Designing a Minibinder for a DUF4145 Domain

A glycine, the one residue without a side chain, lies between a methionine and an alanine on the helical surface considered here. It belongs to a DUF4145 domain-containing protein from Pseudomonadota, the target for a minibinder of 63 residues. Every structure and binding effect described here comes from computation rather than experiment, and may be mistaken.

Target sequence: MLDEVYAALHADSRRLAMMGARAIIDKAIGRRIGDKGNFAKGLDELQKANLLSQQERPIIEAAFDAGSAAMHRGHQPSADSLNTTIDIVERVIHAEILEEKAKELVAATPKRAPRAANSATEKRDTAG

Starting binder sequence: DRELLALLMEFVATVRQYRRVVRALESGADMSGSERRALIAEARYLVEKLRNIQRQIEYAQRQ

In silico complex, binder last:
Amino acid sequence: MLDEVYAALHADSRRLAMMGARAIIDKAIGRRIGDKGNFAKGLDELQKANLLSQQERPIIEAAFDAGSAAMHRGHQPSADSLNTTIDIVERVIHAEILEEKAKELVAATPKRAPRAANSATEKRDTAG
Amino acid sequence: DRELLALLMEFVATVRQYRRVVRALESGADMSGSERRALIAEARYLVEKLRNIQRQIEYAQRQ
Repeated sequence: MLDEVYAALHADSRRLAMMGARAIIDKAIGRRIGDKGNFAKGLDELQKANLLSQQERPIIEAAFDAGSAAMHRGHQPSADSLNTTIDIVERVIHAEILEEKAKELVAATPKRAPRAANSATEKRDTAG
Repeated sequence: DRELLALLMEFVATVRQYRRVVRALESGADMSGSERRALIAEARYLVEKLRNIQRQIEYAQRQ
């Protein structure tokens, strides 16, 4: 019946959304700490940047640690866990957009400073 | 980079649209069968859209 179709579709969509959200979070962590050798350290950095609240952190850890609890399949993220994850992802994406805009602004600024590096009036003092 | 960020924003927007459809299905105890079928169809469309966006994100990350 329609209820069975809804239930299957709902579980599949949660899995897809969480996979995409994890990839985005991993990318942001990698940009902030150089590599992603330590997820917990990455979450620390997200908290420092106000992209992850103290209340949200255990929700994210549970959502992504479900695989580390050696649960194979069958673990489905709750709707609340997904909602929290998406809120965090949105903050991360907005921070990335601001960083890209800042990079563009910096790139436009250096044009005002001609590099005098080639202005080295090289004296030929080999006759010396 | 801009294309990747646009894809990520579209991903988030699509997930939020899906959440609204799911909330309507869960809270609409009095909706007709026709209305319910339309919302389920929209949910299916949004799931397919999520899959397509994820494929595009994966491609963009590999260059």

Each variant makes one substitution in the working design, the best binder so far, and is compared with it. The starting sequence, which cannot be placed on the target with confidence, is the initial working design.

The first substitution is L25I, in helix 1 of the binder, where the leucine has no reliably modelled contacts. In silico, L25I should not appreciably alter affinity for the target. The isoleucine rests against target Y6, but rearranging the branches of a hydrophobic side chain seems to offer little here. The working design keeps L25.

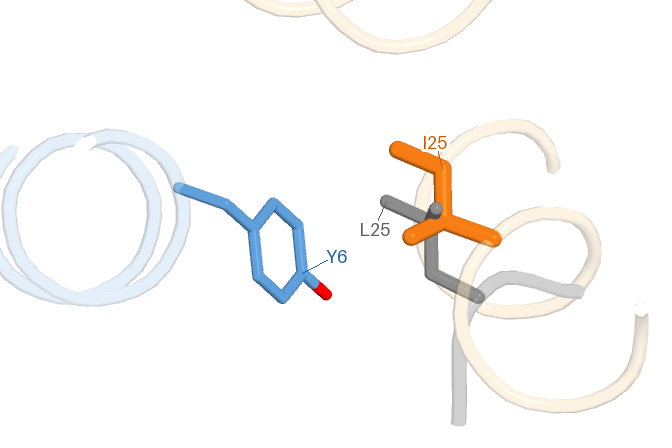
Binder substitution L25I beside target Y6, with the old side chain in gray, the new one in orange and the target in blue. Only one of the repeated predictions is pictured each time, with dashes for its possible hydrogen bonds; the text counts only contacts that most of the models share.

Q54Y replaces a glutamine in helix 2, whose partners are likewise uncertain. Predicted binding of the target after Q54Y improves greatly. The tyrosine lies against target M19 and G20. A glycine leaves room on the face of a helix, and a broad, flat ring probably covers that space while meeting the neighboring methionine. This variant becomes the working design.

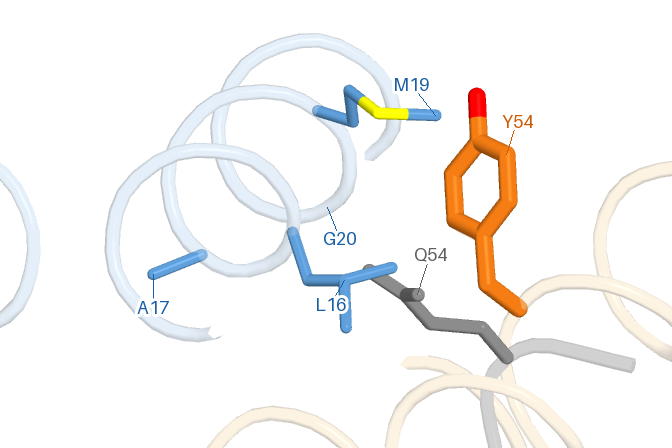
Binder substitution Q54Y with target L16, A17, M19 and G20.

With the complex now defined, Y18 in helix 1 is seen to contact target H10 and S13, hydrogen bonding to the backbone of the former and to the latter. Y18F removes its hydroxyl group. The variant is predicted to bind the target far worse, and its position on the target becomes uncertain again. Since the ring is retained, the result suggests that the hydroxyl helps to locate the binder.

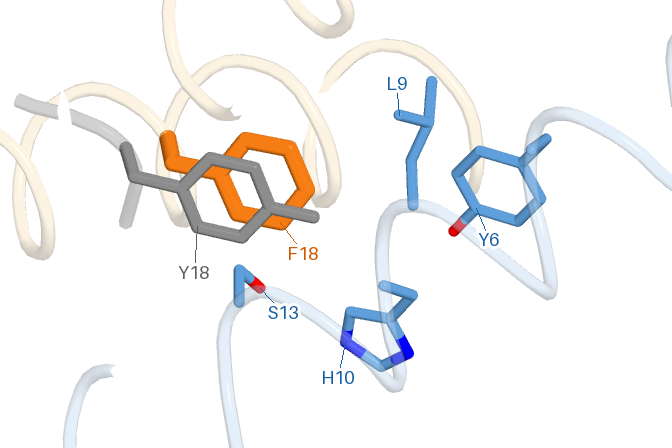
Binder substitution Y18F with target Y6, L9, H10 and S13.

Y18I exchanges the same hydrogen-bonding tyrosine for a branched aliphatic residue. In silico, this should lower affinity sharply. Isoleucine still touches target S13 but neither reaches target H10 nor forms the hydrogen bonds. Contacts also shift farther away, with binder L5 and L8 both leaving target K27. Both replacements lack the hydroxyl, so hydrophobic contact alone appears insufficient, and Y18 stays.

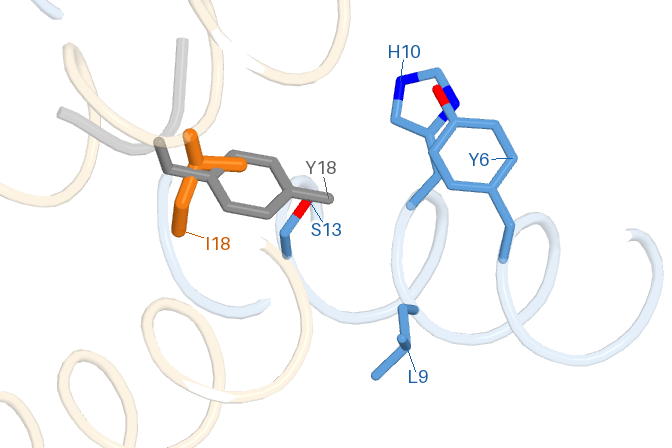
Binder substitution Y18I with target Y6, L9, H10 and S13.

Near the start of helix 1, binder L5 sits against target K27 and E100. L5F enlarges it to an aromatic ring. Modelled binding deteriorates markedly, even though the phenylalanine keeps those partners and adds target R31, I93, E96 and I97. The contacts do not explain the loss, although the rigid ring may fit awkwardly among them. Touching more of the target need not mean fitting it better, and the leucine is retained.

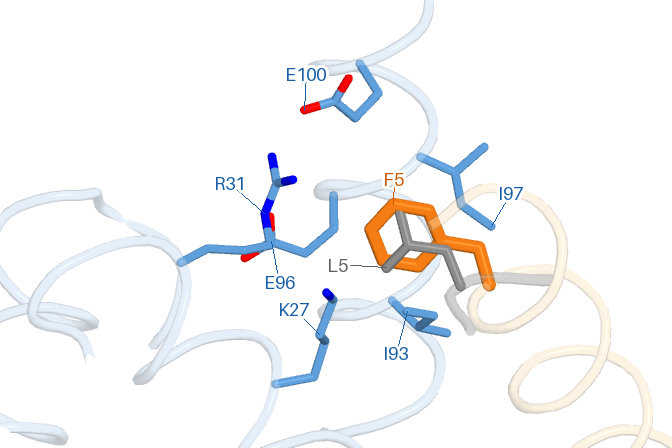
Binder substitution L5F with target K27, R31, I93, E96, I97 and E100.

The binder's N-terminal residue, D1, precedes helix 1. It forms salt bridges with target K27 and R31 but also lies near the similarly charged target E100. D1Q substitutes a longer, neutral amide. This variant is expected to bind much worse. Glutamine hydrogen bonds to target K27, and new salt bridges appear elsewhere, from binder R16 to target D87 and from binder R36 to target D3. These apparently do not compensate for losing the aspartate, which stays.

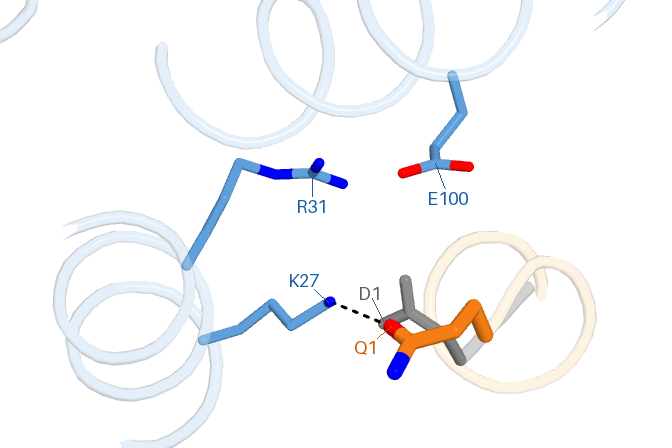
Binder substitution D1Q with target K27, R31 and E100.

D1H puts an imidazole ring in place of the aspartate that pairs with target K27 and R31. The calculation indicates a large fall in affinity. Histidine only grazes target E100, while binder L8 loses target A23 and binder F11 loses target L16. A change at the terminus may therefore disturb how helix 1 is seated. The working design is unchanged.

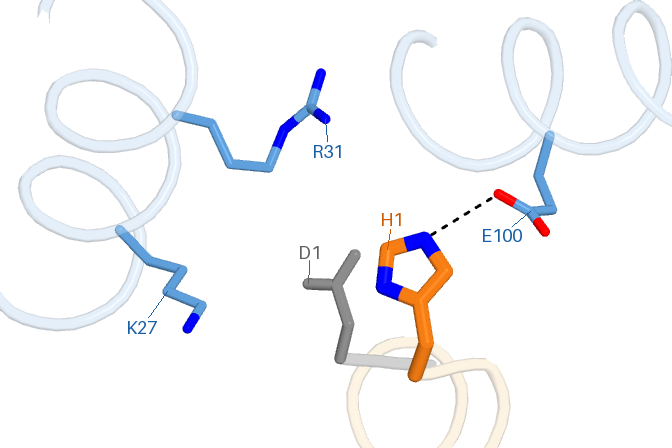
Binder substitution D1H with target K27, R31 and E100.

Farther along helix 1, binder R19 leans on target N83 and forms a salt bridge with target D87. R19K preserves the positive charge. Computed binding after this substitution is far poorer. Lysine hydrogen bonds to target N83 but does not make the salt bridge. The greater reach and broader polar end of arginine probably matter in addition to its charge, and R19 is kept.

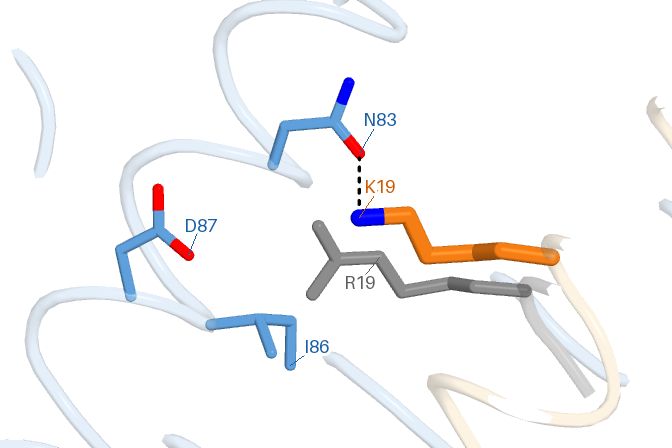
Binder substitution R19K with target N83, I86 and D87.

D1A trims the terminal aspartate to a methyl group, removing the carboxylate that faces target K27 and R31. The D1A variant is predicted to bind worse. Alanine makes no lasting contact with the target, and binder Y18 loses its packing against target H10. The penalty is smaller than for glutamine or histidine, perhaps because a small residue is easier to accommodate. The aspartate remains.

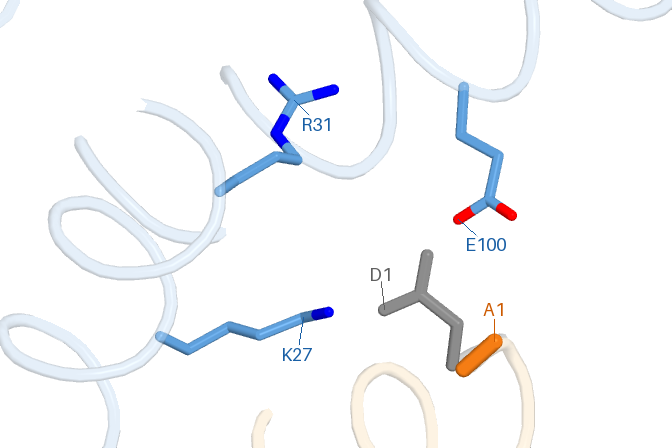
Binder substitution D1A with target K27, R31 and E100.

D1E keeps the charge that pairs with target K27 and R31 but extends it by one methylene group. In silico, D1E should lower affinity. Glutamate merely brushes target K27, without the salt bridges, and binder Y18 loses its hydrogen bond to the backbone of target H10. Side-chain length thus seems to count as well as charge, and D1 is again retained.

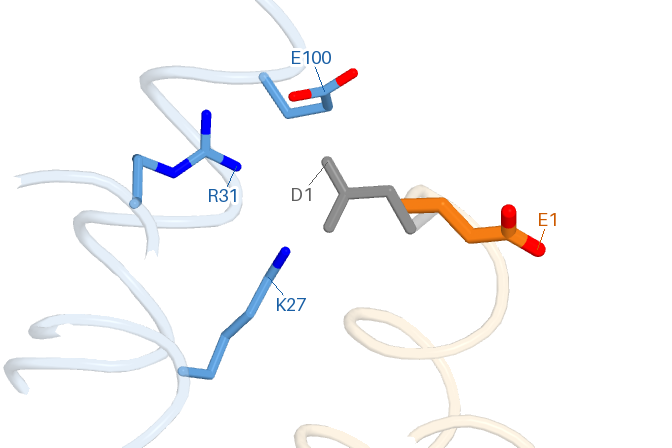
Binder substitution D1E with target K27, R31 and E100.

R19G removes the side chain that meets target N83 and D87. Predicted binding deteriorates severely. Glycine has no persistent partner, and although binder R16 takes up the salt bridge to target D87, binder L8 and M9 lose contact with target A23 and H94, respectively. Glycine may also destabilize the helix, but the lysine result suggests that the loss of arginine is itself costly. The variant is set aside.

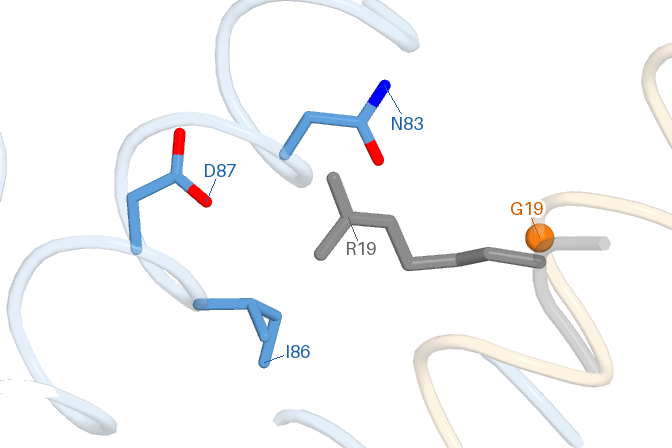
Binder substitution R19G with target N83, I86 and D87.

Near the end of helix 2, binder Q61 makes only a glancing contact with target A23. Q61E converts its amide to a carboxylate. The variant is expected to bind about as well. Glutamate meets the alanine just as lightly and finds no charged partner, which suggests that this position is peripheral. The working design keeps Q61.

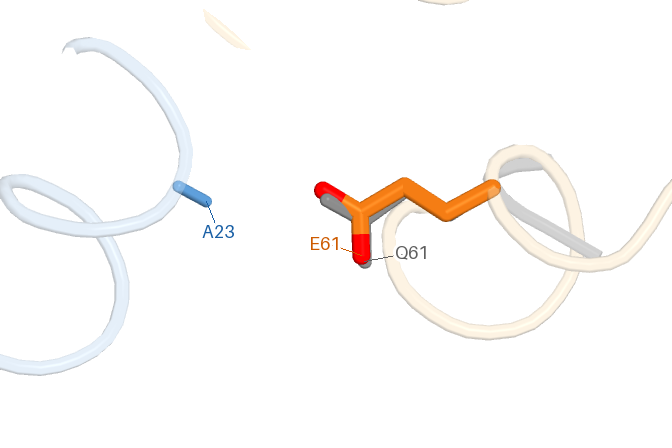
Binder substitution Q61E beside target A23.

Y54E replaces the ring covering target M19 and G20 with a flexible acidic side chain. In silico, this should reduce affinity greatly. Glutamate still touches target M19 but leaves target G20 uncovered. It resembles the original glutamine in shape, and the poor showing of both supports the inference that this patch prefers a broad, largely nonpolar partner. Y54 stays.

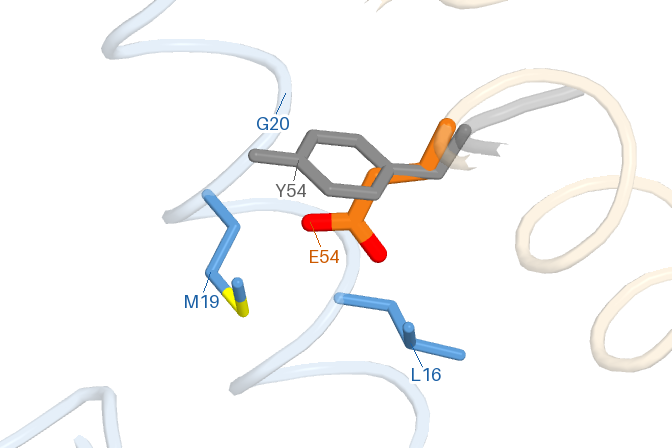
Binder substitution Y54E with target L16, M19 and G20.

Binder F11 approaches the same region from helix 1, contacting target L16, A17 and G20. F11S substitutes a small polar residue. Modelled binding falls steeply, and the binder can no longer be positioned reliably. Serine presumably cannot fill the space above the small alanine and glycine, so the phenylalanine is kept.

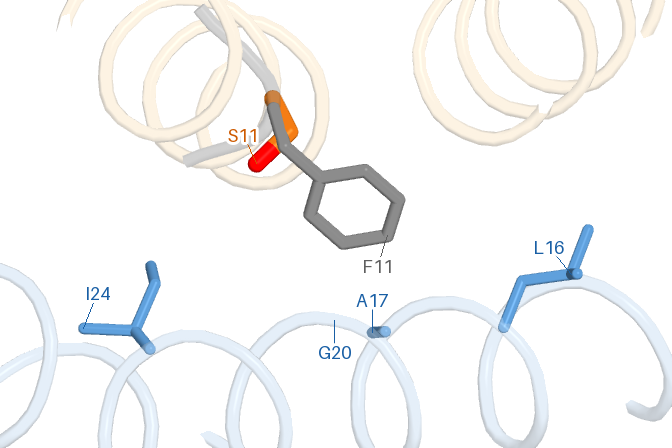
Binder substitution F11S with target L16, A17, G20 and I24.

In helix 2, binder L50 also rests against target L16. L50I moves its branch point closer to the backbone. The L50I variant is predicted to bind far worse. Isoleucine maintains the contact, but binder F11 loses its own contact with target L16. The altered shape may upset the packing around that leucine, although so small a change in contacts does not fully account for the size of the effect. L50 is retained.

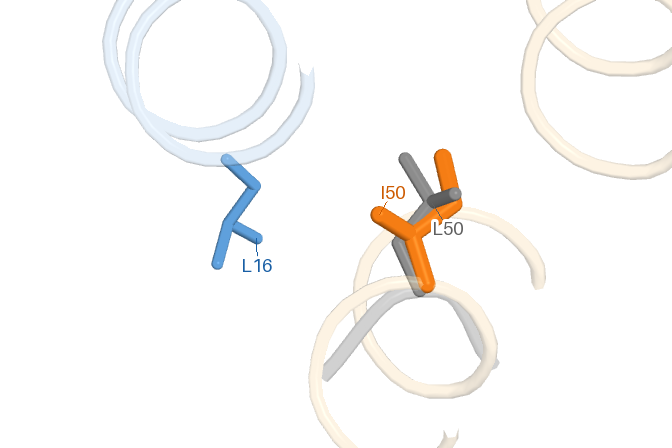
Binder substitution L50I beside target L16.

Binder V22, late in helix 1, touches target Y6. V22E exchanges this small hydrophobic residue for a longer, acidic one. The calculation indicates higher affinity. Glutamate forms a salt bridge with target R14, a likely source of the gain. Helix 1 also settles differently: binder L5, F11 and V15 gain contacts with target E96, I24 and L82, respectively, while binder L5 and L8 leave target K27 and binder L8 also leaves target A23. V22E joins Q54Y in the working design.

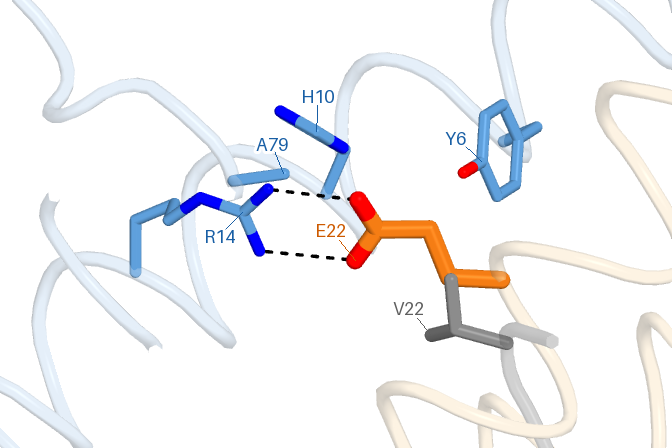
Binder substitution V22E with target Y6, H10, R14 and A79.

In this new arrangement, binder D1 no longer makes its salt bridges and only skims target E100. D1Y replaces it with a large aromatic residue. Predicted binding deteriorates greatly. Tyrosine hydrogen bonds to target R31 and E96 and lies against target R31 and E100, but binder F11, V15 and R19 lose target I24, L82 and A79, respectively. The terminal contacts may come at the expense of central ones. Aspartate stays, and its advantage evidently cannot rest on salt bridges alone.

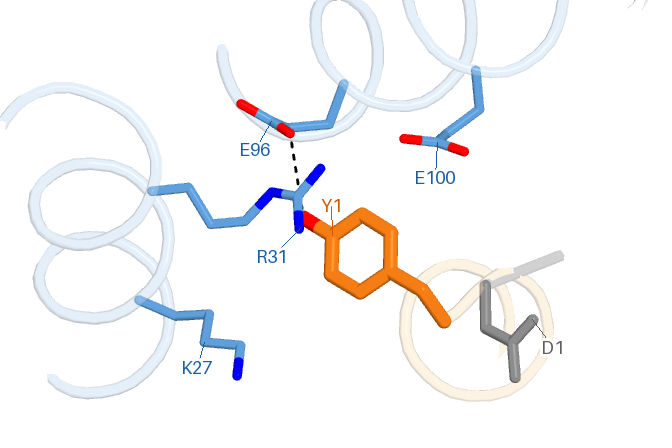
Binder substitution D1Y with target K27, R31, E96 and E100.

Binder Q61 now rests against target A23, and Q61M gives it a flexible nonpolar side chain. The variant is expected to bind about as well. Methionine reaches target A23, D26 and K27, while binder F11 loses target I24 and binder R37 loses target L2. The gains and losses may offset each other, and as with glutamate, the position appears tolerant. The glutamine is kept.

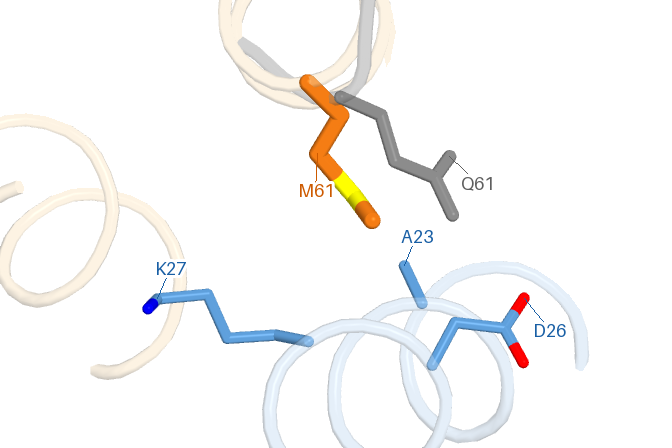
Binder substitution Q61M with target A23, D26 and K27.

The best design overall is V22E/Q54Y. It is predicted to bind far better than the starting sequence, and its interface is modelled with confidence.

Final binder sequence: DRELLALLMEFVATVRQYRRVERALESGADMSGSERRALIAEARYLVEKLRNIYRQIEYAQRQ

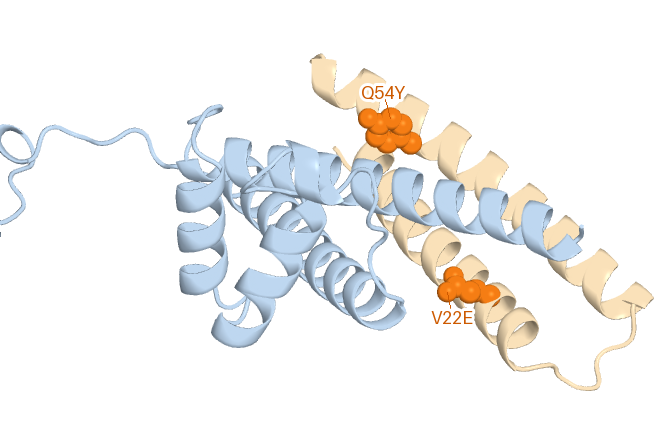
The final complex, with the target in pale blue, the binder in pale orange and the substituted side chains E22 and Y54 as orange spheres.

For this target, the predictions favor aromatic rings at binder positions 11 and 54, covering target G20 and its neighbors A17, M19 and I24, with leucine at binder position 50 against target L16. Binder L5 extends the interface to target E96, I97 and E100. Binder L8, M9, V12 and V15 add nonpolar contacts along the target helix running from L82 to H94, although their individual contributions are untested.

Around this core, the predictions favor particular polar side chains: glutamate at binder position 22 to pair with target R14, tyrosine at 18 beside target S13, arginine at 19 beside target N83, and aspartate at 1. The preferences at 1, 18 and 19 are clearer than their causes, because several of their earlier polar contacts are absent from the final model. Binder R16, R36 and R51 form further, untested salt bridges with target D87 and E90, D3, and D12, respectively.

Binder positions 25 and 61 tolerate the substitutions tried. Elsewhere, the predictions argue against replacing the central rings with smaller polar residues, adding bulk at positions 1 or 5, and assuming that conservative changes such as Y18F, R19K or L50I are harmless.